Scientist: The target is a bacterial isopropylmalate/homocitrate/citramalate synthase, possibly just one domain of it: MTSDGTRSPMQGHSQFHGPDWTPQRVAFHQNLEEFADRVGLIVGLQSNGKVSQEKAFEQIKDMWKSLKVSRNDLLH

The starting binder is a nanobody, numbered sequentially along its chain: QVQLVETGGGLVQPGGSLRLSCAASGFDISEYINGWARQVPGKGLEWVSYIFKNGRTLYQDSVKGRFTISRDNAKSTVYLQMNSLKPEDTAVYYCATVEDNLASNTFKISWGQGTQVTVSS

Structure prediction before any mutation:
């Protein structure tokens, strides 16, 4: 079994104009939205003094690493 | 355990309307991307619509303006309102959840069993 066995034929490219919205691409879009939301939270924590600027940078860097893994898993 | 059950399919005349329901159990639907796909006889599955965690929606071009995806988190139910139905909308309609977690890099699709929609004179 090369996958979870519930894979949809919509995993391939669509013949629609514009972006191909496979479930993988939809999931990656959601990951981009979550990344943006979490960066906003980290900035808010930093401006309220809950997190130092160095710590905020480290947290964003860690999230970027996760997003890179997500890109490799979902878009390639 | 994720369970998805579609209802609301049936036979309808062209120009008619149907509302599909997808009852979910075993999980909080607001934590997932929810969607609908359809299987046209002799063709593969094609996506129809998605609703993202924040409520944004996405539609296949052929259904834009006619179909509306929505959800009621309190009832754990996802809906597809289908208006101005055409014979080419005839298909088995499946609801789906797309699990995605950026921190753990998980990805999984769960499917319902399907409901038949037939648009015919």
């Amino acid at each position: 079994m090369t996958s979870d066995g519930t894979r949809s034929p919509m995993q391939g490219h669509s013949q629609f104009h514009g972006p191909d919205w496979t479930p993988q691409r939809v999931a990656f879009h959601q990951n981009l939205e979550e990344f943006a939301d979490r960066v906003g939270l980290i900035v808010g924590l930093q401006s309220n003094g809950k997190v130092s600027q160095e710590k905020a940078f480290e947290q964003i860097k860690d999230m970027w690493k996760s997003l890179k893994v997500s890109r490799n898993d979902l878009l390639h | 355990q994720v369970q998805l059950v579609e209802t609301g399919g049936g036979l309808v005349q062209p120009g008619g309307s149907l509302r599909l329901s997808c009852a979910a159990s075993g999980f909080d639907i607001s934590e997932y991307i929810n969607g609908w796909a359809r299987q046209v006889p002799g063709k593969g599955l094609e996506w129809v619509s998605y609703i993202f965690k924040n409520g944004r929606t996405l539609y296949q071009d052929s259904v834009k303006g006619r179909f509306t995806i929505s959800r009621d988190n309190a009832k754990s139910t996802v809906y597809l309102q289908m208006n101005s139905l055409k014979p080419e909308d005839t298909a088995v309609y499946y609801c789906a959840t797309v699990e995605d977690n950026l921190a753990s890099n998980t990805f999984k699709i769960s499917w319902g069993q399907g409901t038949q929609v037939t648009v015919s004179s």

How does it sit?

Colleague: Every structure and outcome here is computed, not measured. The binder lies along a target helix and the loop before it. Its W47, Y50 and L58 meet target W21, while I33 and F52 cover target V26. Binder K53 holds target Q30, and N54 and R56 engage target E33. CDR3 reaches from target P23 to a second helix bearing L67 and L74.

Scientist: Take F to L at position 52 and L to W at 58. In CDR2, F52 rests on target V26 and H29, and L58 on target W21. What does this do to binding?

Colleague: It impairs predicted binding, and no reliable pose emerges. Tryptophan may crowd target W21, but the edits can't be separated.

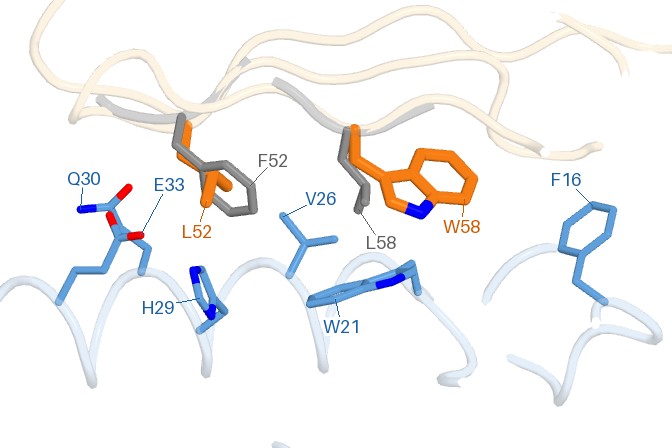
Edits at binder positions 52 and 58 near target W21, V26 and H29, with old side chains gray, new ones orange and target residues blue. Each close-up shows one of several predicted models, with close polar atoms joined by dashes; the description keeps to bonds found in a majority of the models.

Scientist: Try Y to F at 50 and R to W at 56. Y50 packs against target W21 and V26 and hydrogen-bonds to the W21 backbone; R56 forms a salt bridge with target E33. Is association disrupted?

Colleague: Yes, severely in the prediction, leaving the pose uncertain. Losing both a hydroxyl and a positive charge may be too costly.

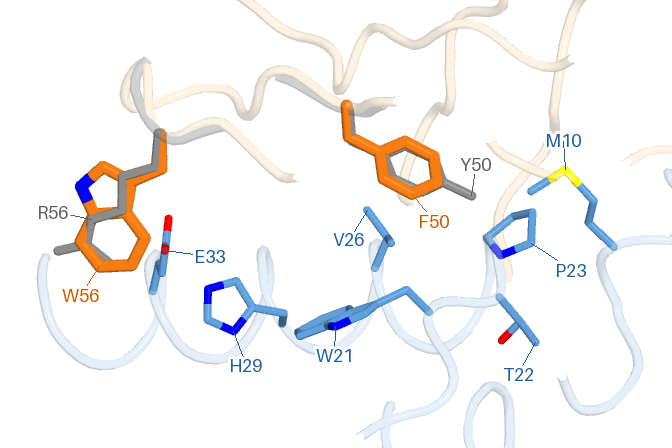
Edits at binder positions 50 and 56 near target W21, V26 and E33.

Scientist: Are L to T at 58 and K to D at 108 deleterious? L58 leans on target W21, and K108 in CDR3 has no steady partner.

Colleague: Yes, strongly deleterious as modelled, with no dependable pose. Threonine offers W21 less nonpolar surface, though the charge reversal could also matter.

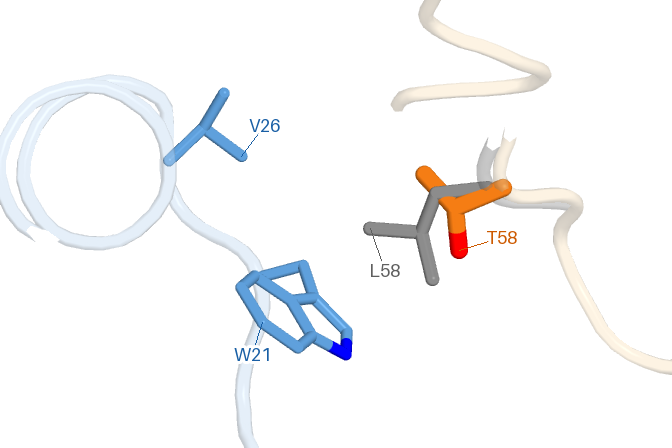
L to T at binder position 58, with target W21 and V26.

Scientist: Consider K to R at 53 and L to F at 102. K53 packs and hydrogen-bonds with target Q30; L102 in CDR3 touches target N31, F35, S66 and L67. Is binding raised, lowered or preserved?

Colleague: Roughly preserved, by prediction, so the template stays. In a shifted pose, R53 keeps Q30 and adds a salt bridge to target E34, while F102 loses F35. Gain and loss may cancel.

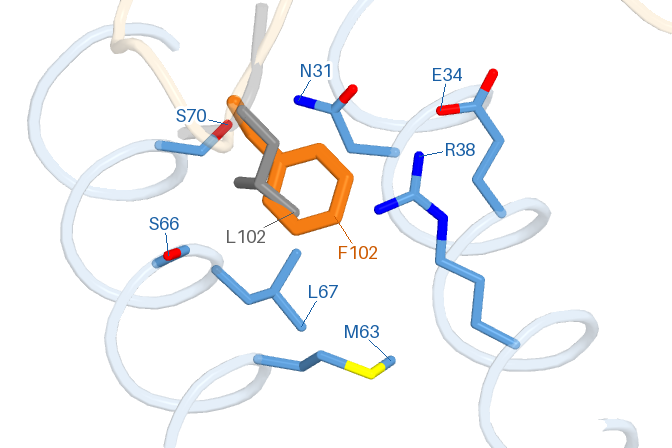
L to F at binder position 102, with target N31, S66 and L67.

Scientist: Are F to M at 107 and I to T at 109 likely to be harmful? Both CDR3 residues contact target P23, and F107 also covers Q24, A27 and L74.

Colleague: Yes, likely very harmful, and no convincing pose forms. A flexible chain and a small polar one probably cover this largely nonpolar patch poorly.

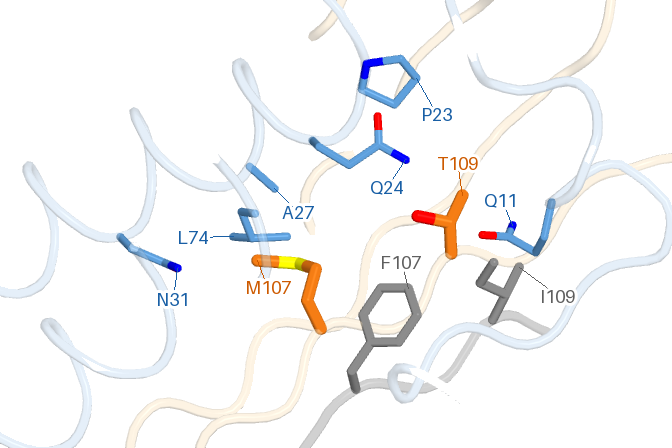
Edits at binder positions 107 and 109 near target P23, A27 and L74.

Scientist: Rank N to K at 105 with F to R at 107 against the template. N105 grazes target V69, S70 and D73, and F107 occupies that patch.

Colleague: The template is predicted to bind more strongly, and the variant has no clear pose. Charge may be unwelcome near P23 and L74, but lysine's own effect is unknown.

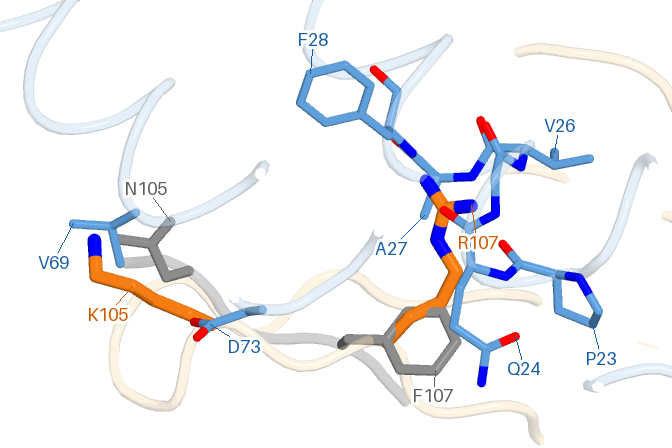
Edits at binder positions 105 and 107 near target P23, V69 and D73.

Scientist: In CDR3, N101 brushes target N31 and A103 just reaches target R38. What do N to S at 101 and A to L at 103 do?

Colleague: They enhance predicted binding, and this becomes the template. S101 still only brushes N31, but L103 packs against R38, and binder F52 gains target Q30. Leucine's longer reach may help, though it isn't isolated.

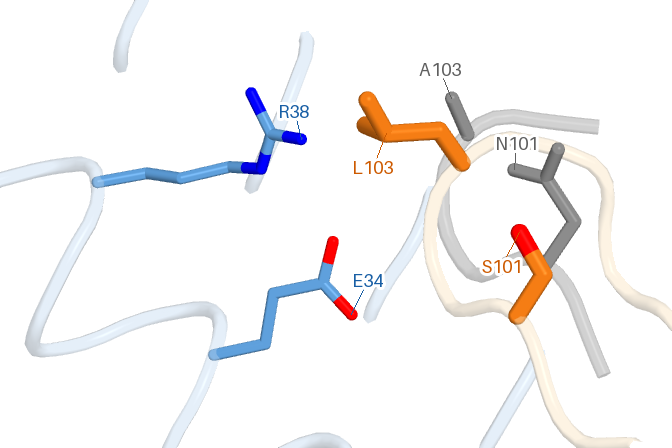
Edits at binder positions 101 and 103, with target E34 and R38.

Scientist: Do Y to D at 59 and L to P at 102 disrupt association? Y59 in CDR2 has no lasting contact. L102 now packs on target N31, E34, F35, S66 and L67, and its backbone bonds to N31.

Colleague: Yes, modelled association suffers. The pose moves, P102 only skims N31 and S66, and binder L103 leaves R38. D59 finds no partner. Proline lacks a backbone NH and restricts the loop, which may explain the lost bond.

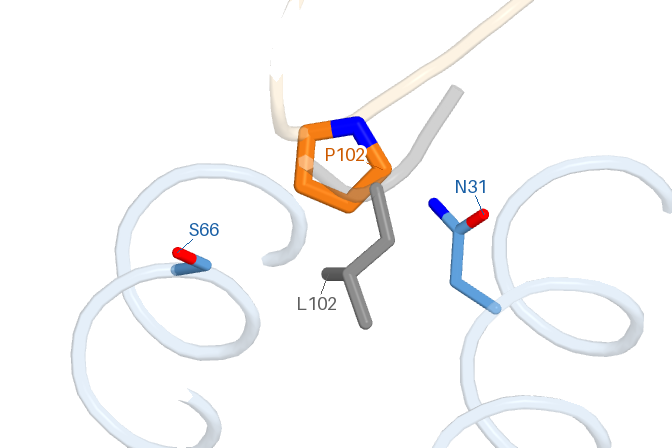
L to P at binder position 102, with target N31 and S66.

Scientist: Are N to F at 54 and L to V at 103 deleterious? N54 hydrogen-bonds to target E33, and L103 lies against target R38.

Colleague: No, they look neutral in the prediction and aren't kept. F54 packs along target E33, E34 and D37, while V103 hardly reaches R38. The new packing may offset both losses.

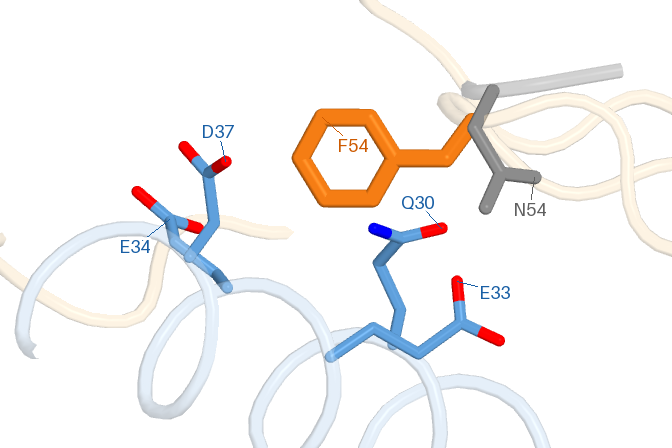
N to F at binder position 54, with target E33, E34 and D37.

Scientist: Consider Y to T at 50 and T to I at 57. Y50 holds target W21 and V26; T57 in CDR2 has no steady contact. Which way does binding go?

Colleague: It is predicted to stay about level, so the template stands. T50 keeps only V26, I57 finds no partner, and binder D100 loses its bond to target N31. Framework W47 gains packing on W21 and V26, perhaps compensating.

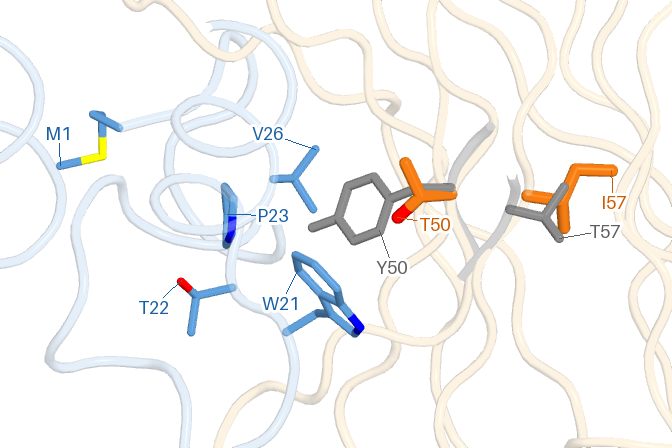
Edits at binder positions 50 and 57 near target W21 and V26.

Scientist: Are V to I at 98 and D to T at 100 likely to be harmful? In CDR3, V98 grazes target P23 and A27; D100 packs on A27 and hydrogen-bonds to target N31.

Colleague: No, likely beneficial, and both enter the template. The pose shifts, giving up framework contacts with target F16 and H17. I98 settles on P23, and T100 keeps the old contacts while adding Q30. Each brings an extra methyl group, plausibly improving the fit against the helix.

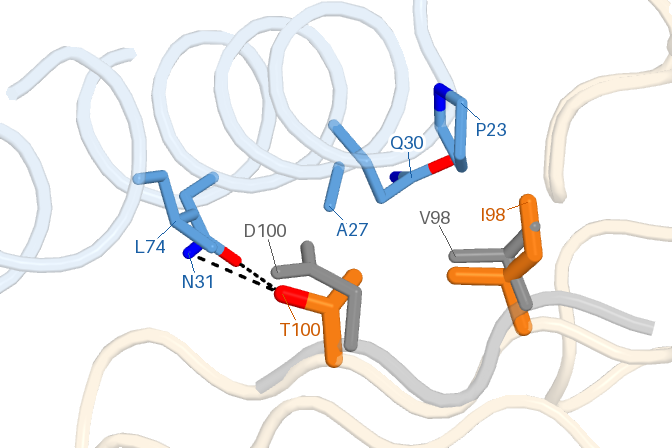
Edits at binder positions 98 and 100, with target P23, A27, Q30 and N31.

Scientist: Rank L to I at 58 with F to I at 107 against the template. L58 contacts target W21, and F107 spans target P23, Q24, A27 and L74.

Colleague: The template binds more strongly in the model. In an altered pose I58 retains W21, but I107 loses A27 and L74. Isoleucine seems too short to bridge the helices.

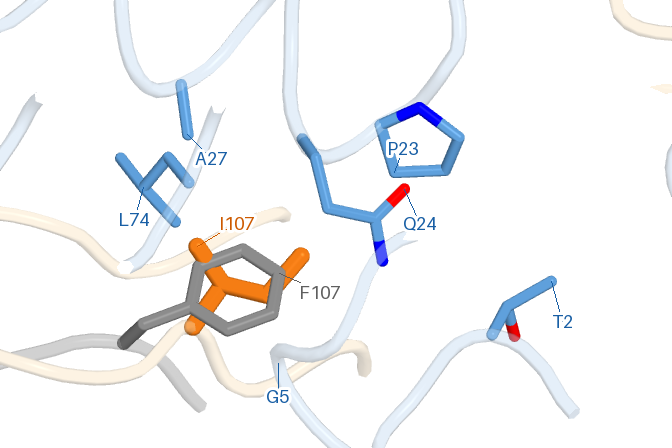
F to I at binder position 107, with target P23, Q24, A27 and L74.

Scientist: What about Y to E at 50 and L to Y at 102? Y50 holds target W21, P23 and V26. L102 touches both helices, with backbone bonds to target N31 and E34.

Colleague: Predicted binding is impaired. The pose shifts, and E50 loses P23 and the W21 hydrogen bond. Y102 adds target M63 but drops both backbone bonds. Threonine was tolerated at 50, so charge beside nonpolar residues may be part of the cost.

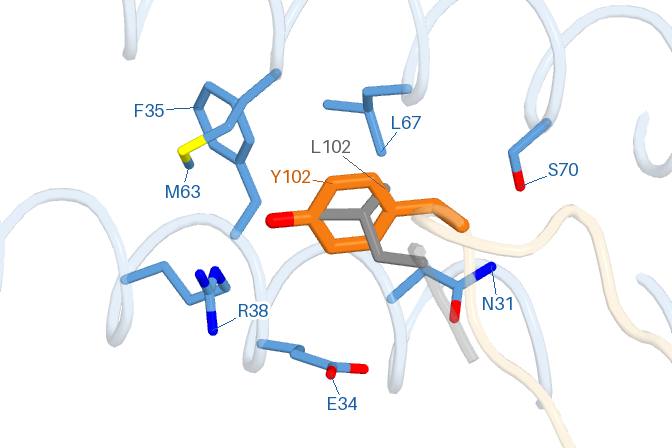
L to Y at binder position 102, with target N31, E34, F35 and M63.

Scientist: Do F to H at 52 and I to K at 98 disrupt association? F52 covers target V26, H29 and Q30, and I98 sits on target P23.

Colleague: Yes, the predicted disruption is large, with no trustworthy pose. Both put polar groups against nonpolar surface, and either could be responsible.

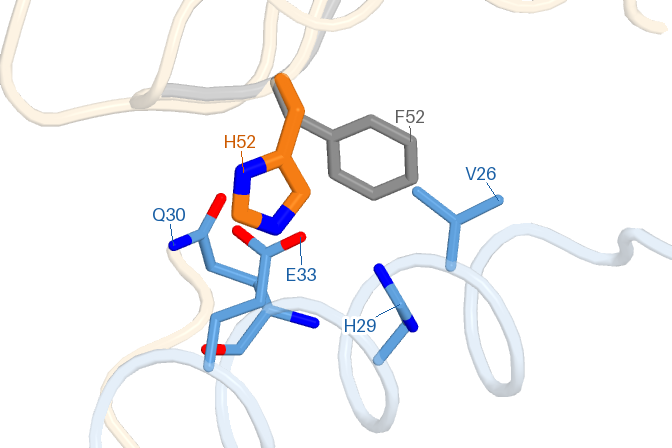
F to H at binder position 52, with target V26, H29 and Q30.

Scientist: Are N to G at 54 and F to R at 107 deleterious? N54 bonds to target E33, and F107 lies between target P23 and L74.

Colleague: Yes, highly deleterious as computed. G54 loses its contact. R107 still touches Q24, A27 and L74, but it leaves P23, as do binder W47 and Y50 in the shifted pose. Uncovering that proline probably contributes.

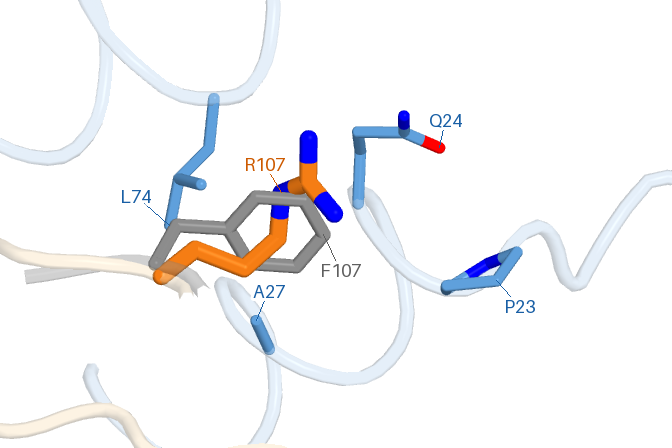
F to R at binder position 107, with target P23, Q24, A27 and L74.

Scientist: Consider L to S at 102 and N to R at 105. L102 has its broad contact across both helices, and N105 now hydrogen-bonds to target D73. Is binding raised, lowered or preserved?

Colleague: Raised, by prediction, giving a new template. S102 keeps only N31, but R105 packs on target V69 and forms a salt bridge with D73. The pose shifts, and binder K53 pairs with target E34. These charge pairs may outweigh the lost packing.

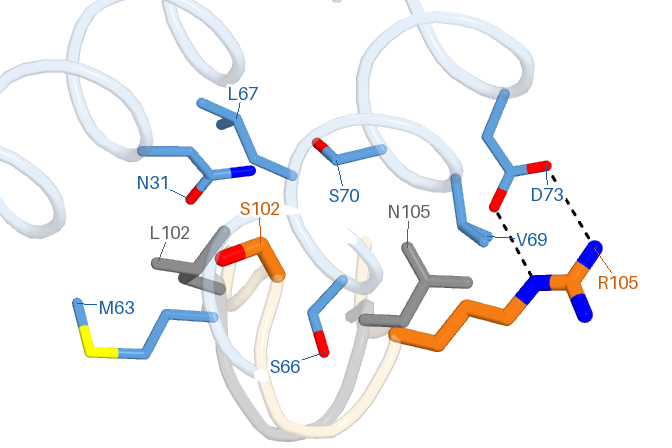
Edits at binder positions 102 and 105, with target N31, V69 and D73.

Scientist: Are F to L at 52 and S to W at 102 likely to be harmful? F52 covers target V26, H29 and Q30, and S102 touches target N31.

Colleague: No, likely beneficial, and both are carried forward. L52 keeps only H29, while W102 lies against target E34, R38 and M63. As the pose adjusts, binder L58 picks up V26, though I98 and T100 lose packing. The broad indole may make up for that. Leucine at 52 also appeared in the weaker design with W58, so its partners or context seem to matter.

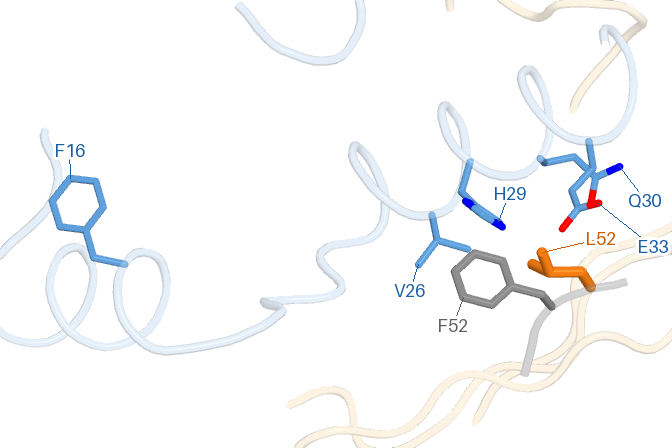
F to L at binder position 52, with target V26, H29 and Q30.

Scientist: Rank S to T at 104 with T to I at 106 against the template. In CDR3, the S104 backbone bonds to target N31, and T106 grazes target L74.

Colleague: The template is predicted to be far stronger. Neither new residue holds a contact, and in the shifted pose binder L52 leaves H29 and Y50 loses packing on W21. Added bulk may reshape the loop, but the contacts don't fully explain so large a drop.

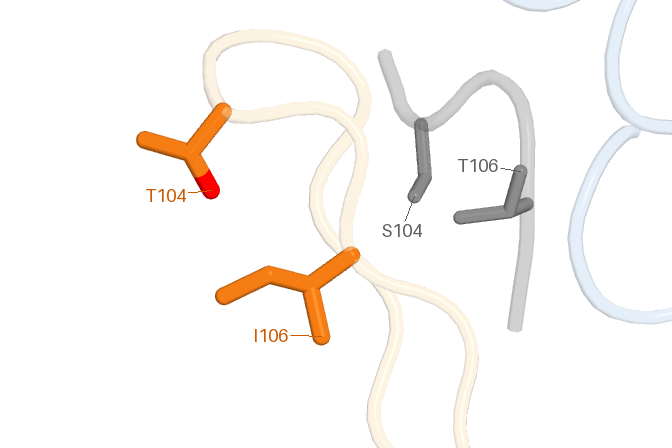
Edits at binder positions 104 and 106.

Scientist: Which design is best overall?

Colleague: The one carrying L52, I98, T100, S101, W102, L103 and R105. It is predicted to bind far better than the start, with a confidently modelled interface: QVQLVETGGGLVQPGGSLRLSCAASGFDISEYINGWARQVPGKGLEWVSYILKNGRTLYQDSVKGRFTISRDNAKSTVYLQMNSLKPEDTAVYYCATIETSWLSRTFKISWGQGTQVTVSS

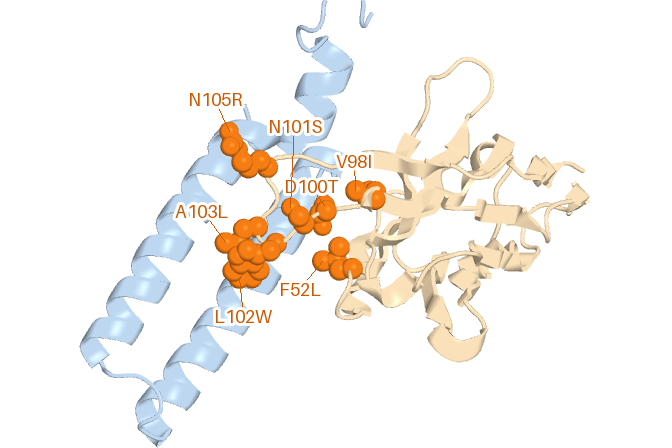
The final complex, with the target pale blue, the binder pale orange and side chains that differ from the start as orange spheres.

Scientist: What does this target want from a binder?

Colleague: The predictions favor nonpolar cover for target W21, P23, V26 and L74, supplied by binder I33, W47, Y50, L58, F107 and I109. They favor positive side chains facing the acids: binder K53 at target E34, R56 at E33 and R105 at D73. In CDR3, they favor W102 and L103 around target M63, with a small S104 whose backbone bonds to target N31. Position 102 accepts very different sizes, depending on context.

Every design replacing L58 or F107 fares worse, so those are best kept. The predictions also discourage charge at 50 or 98, proline at 102, and extra bulk at 104 and 106. All these edits come in pairs, so advice on any single position remains an inference.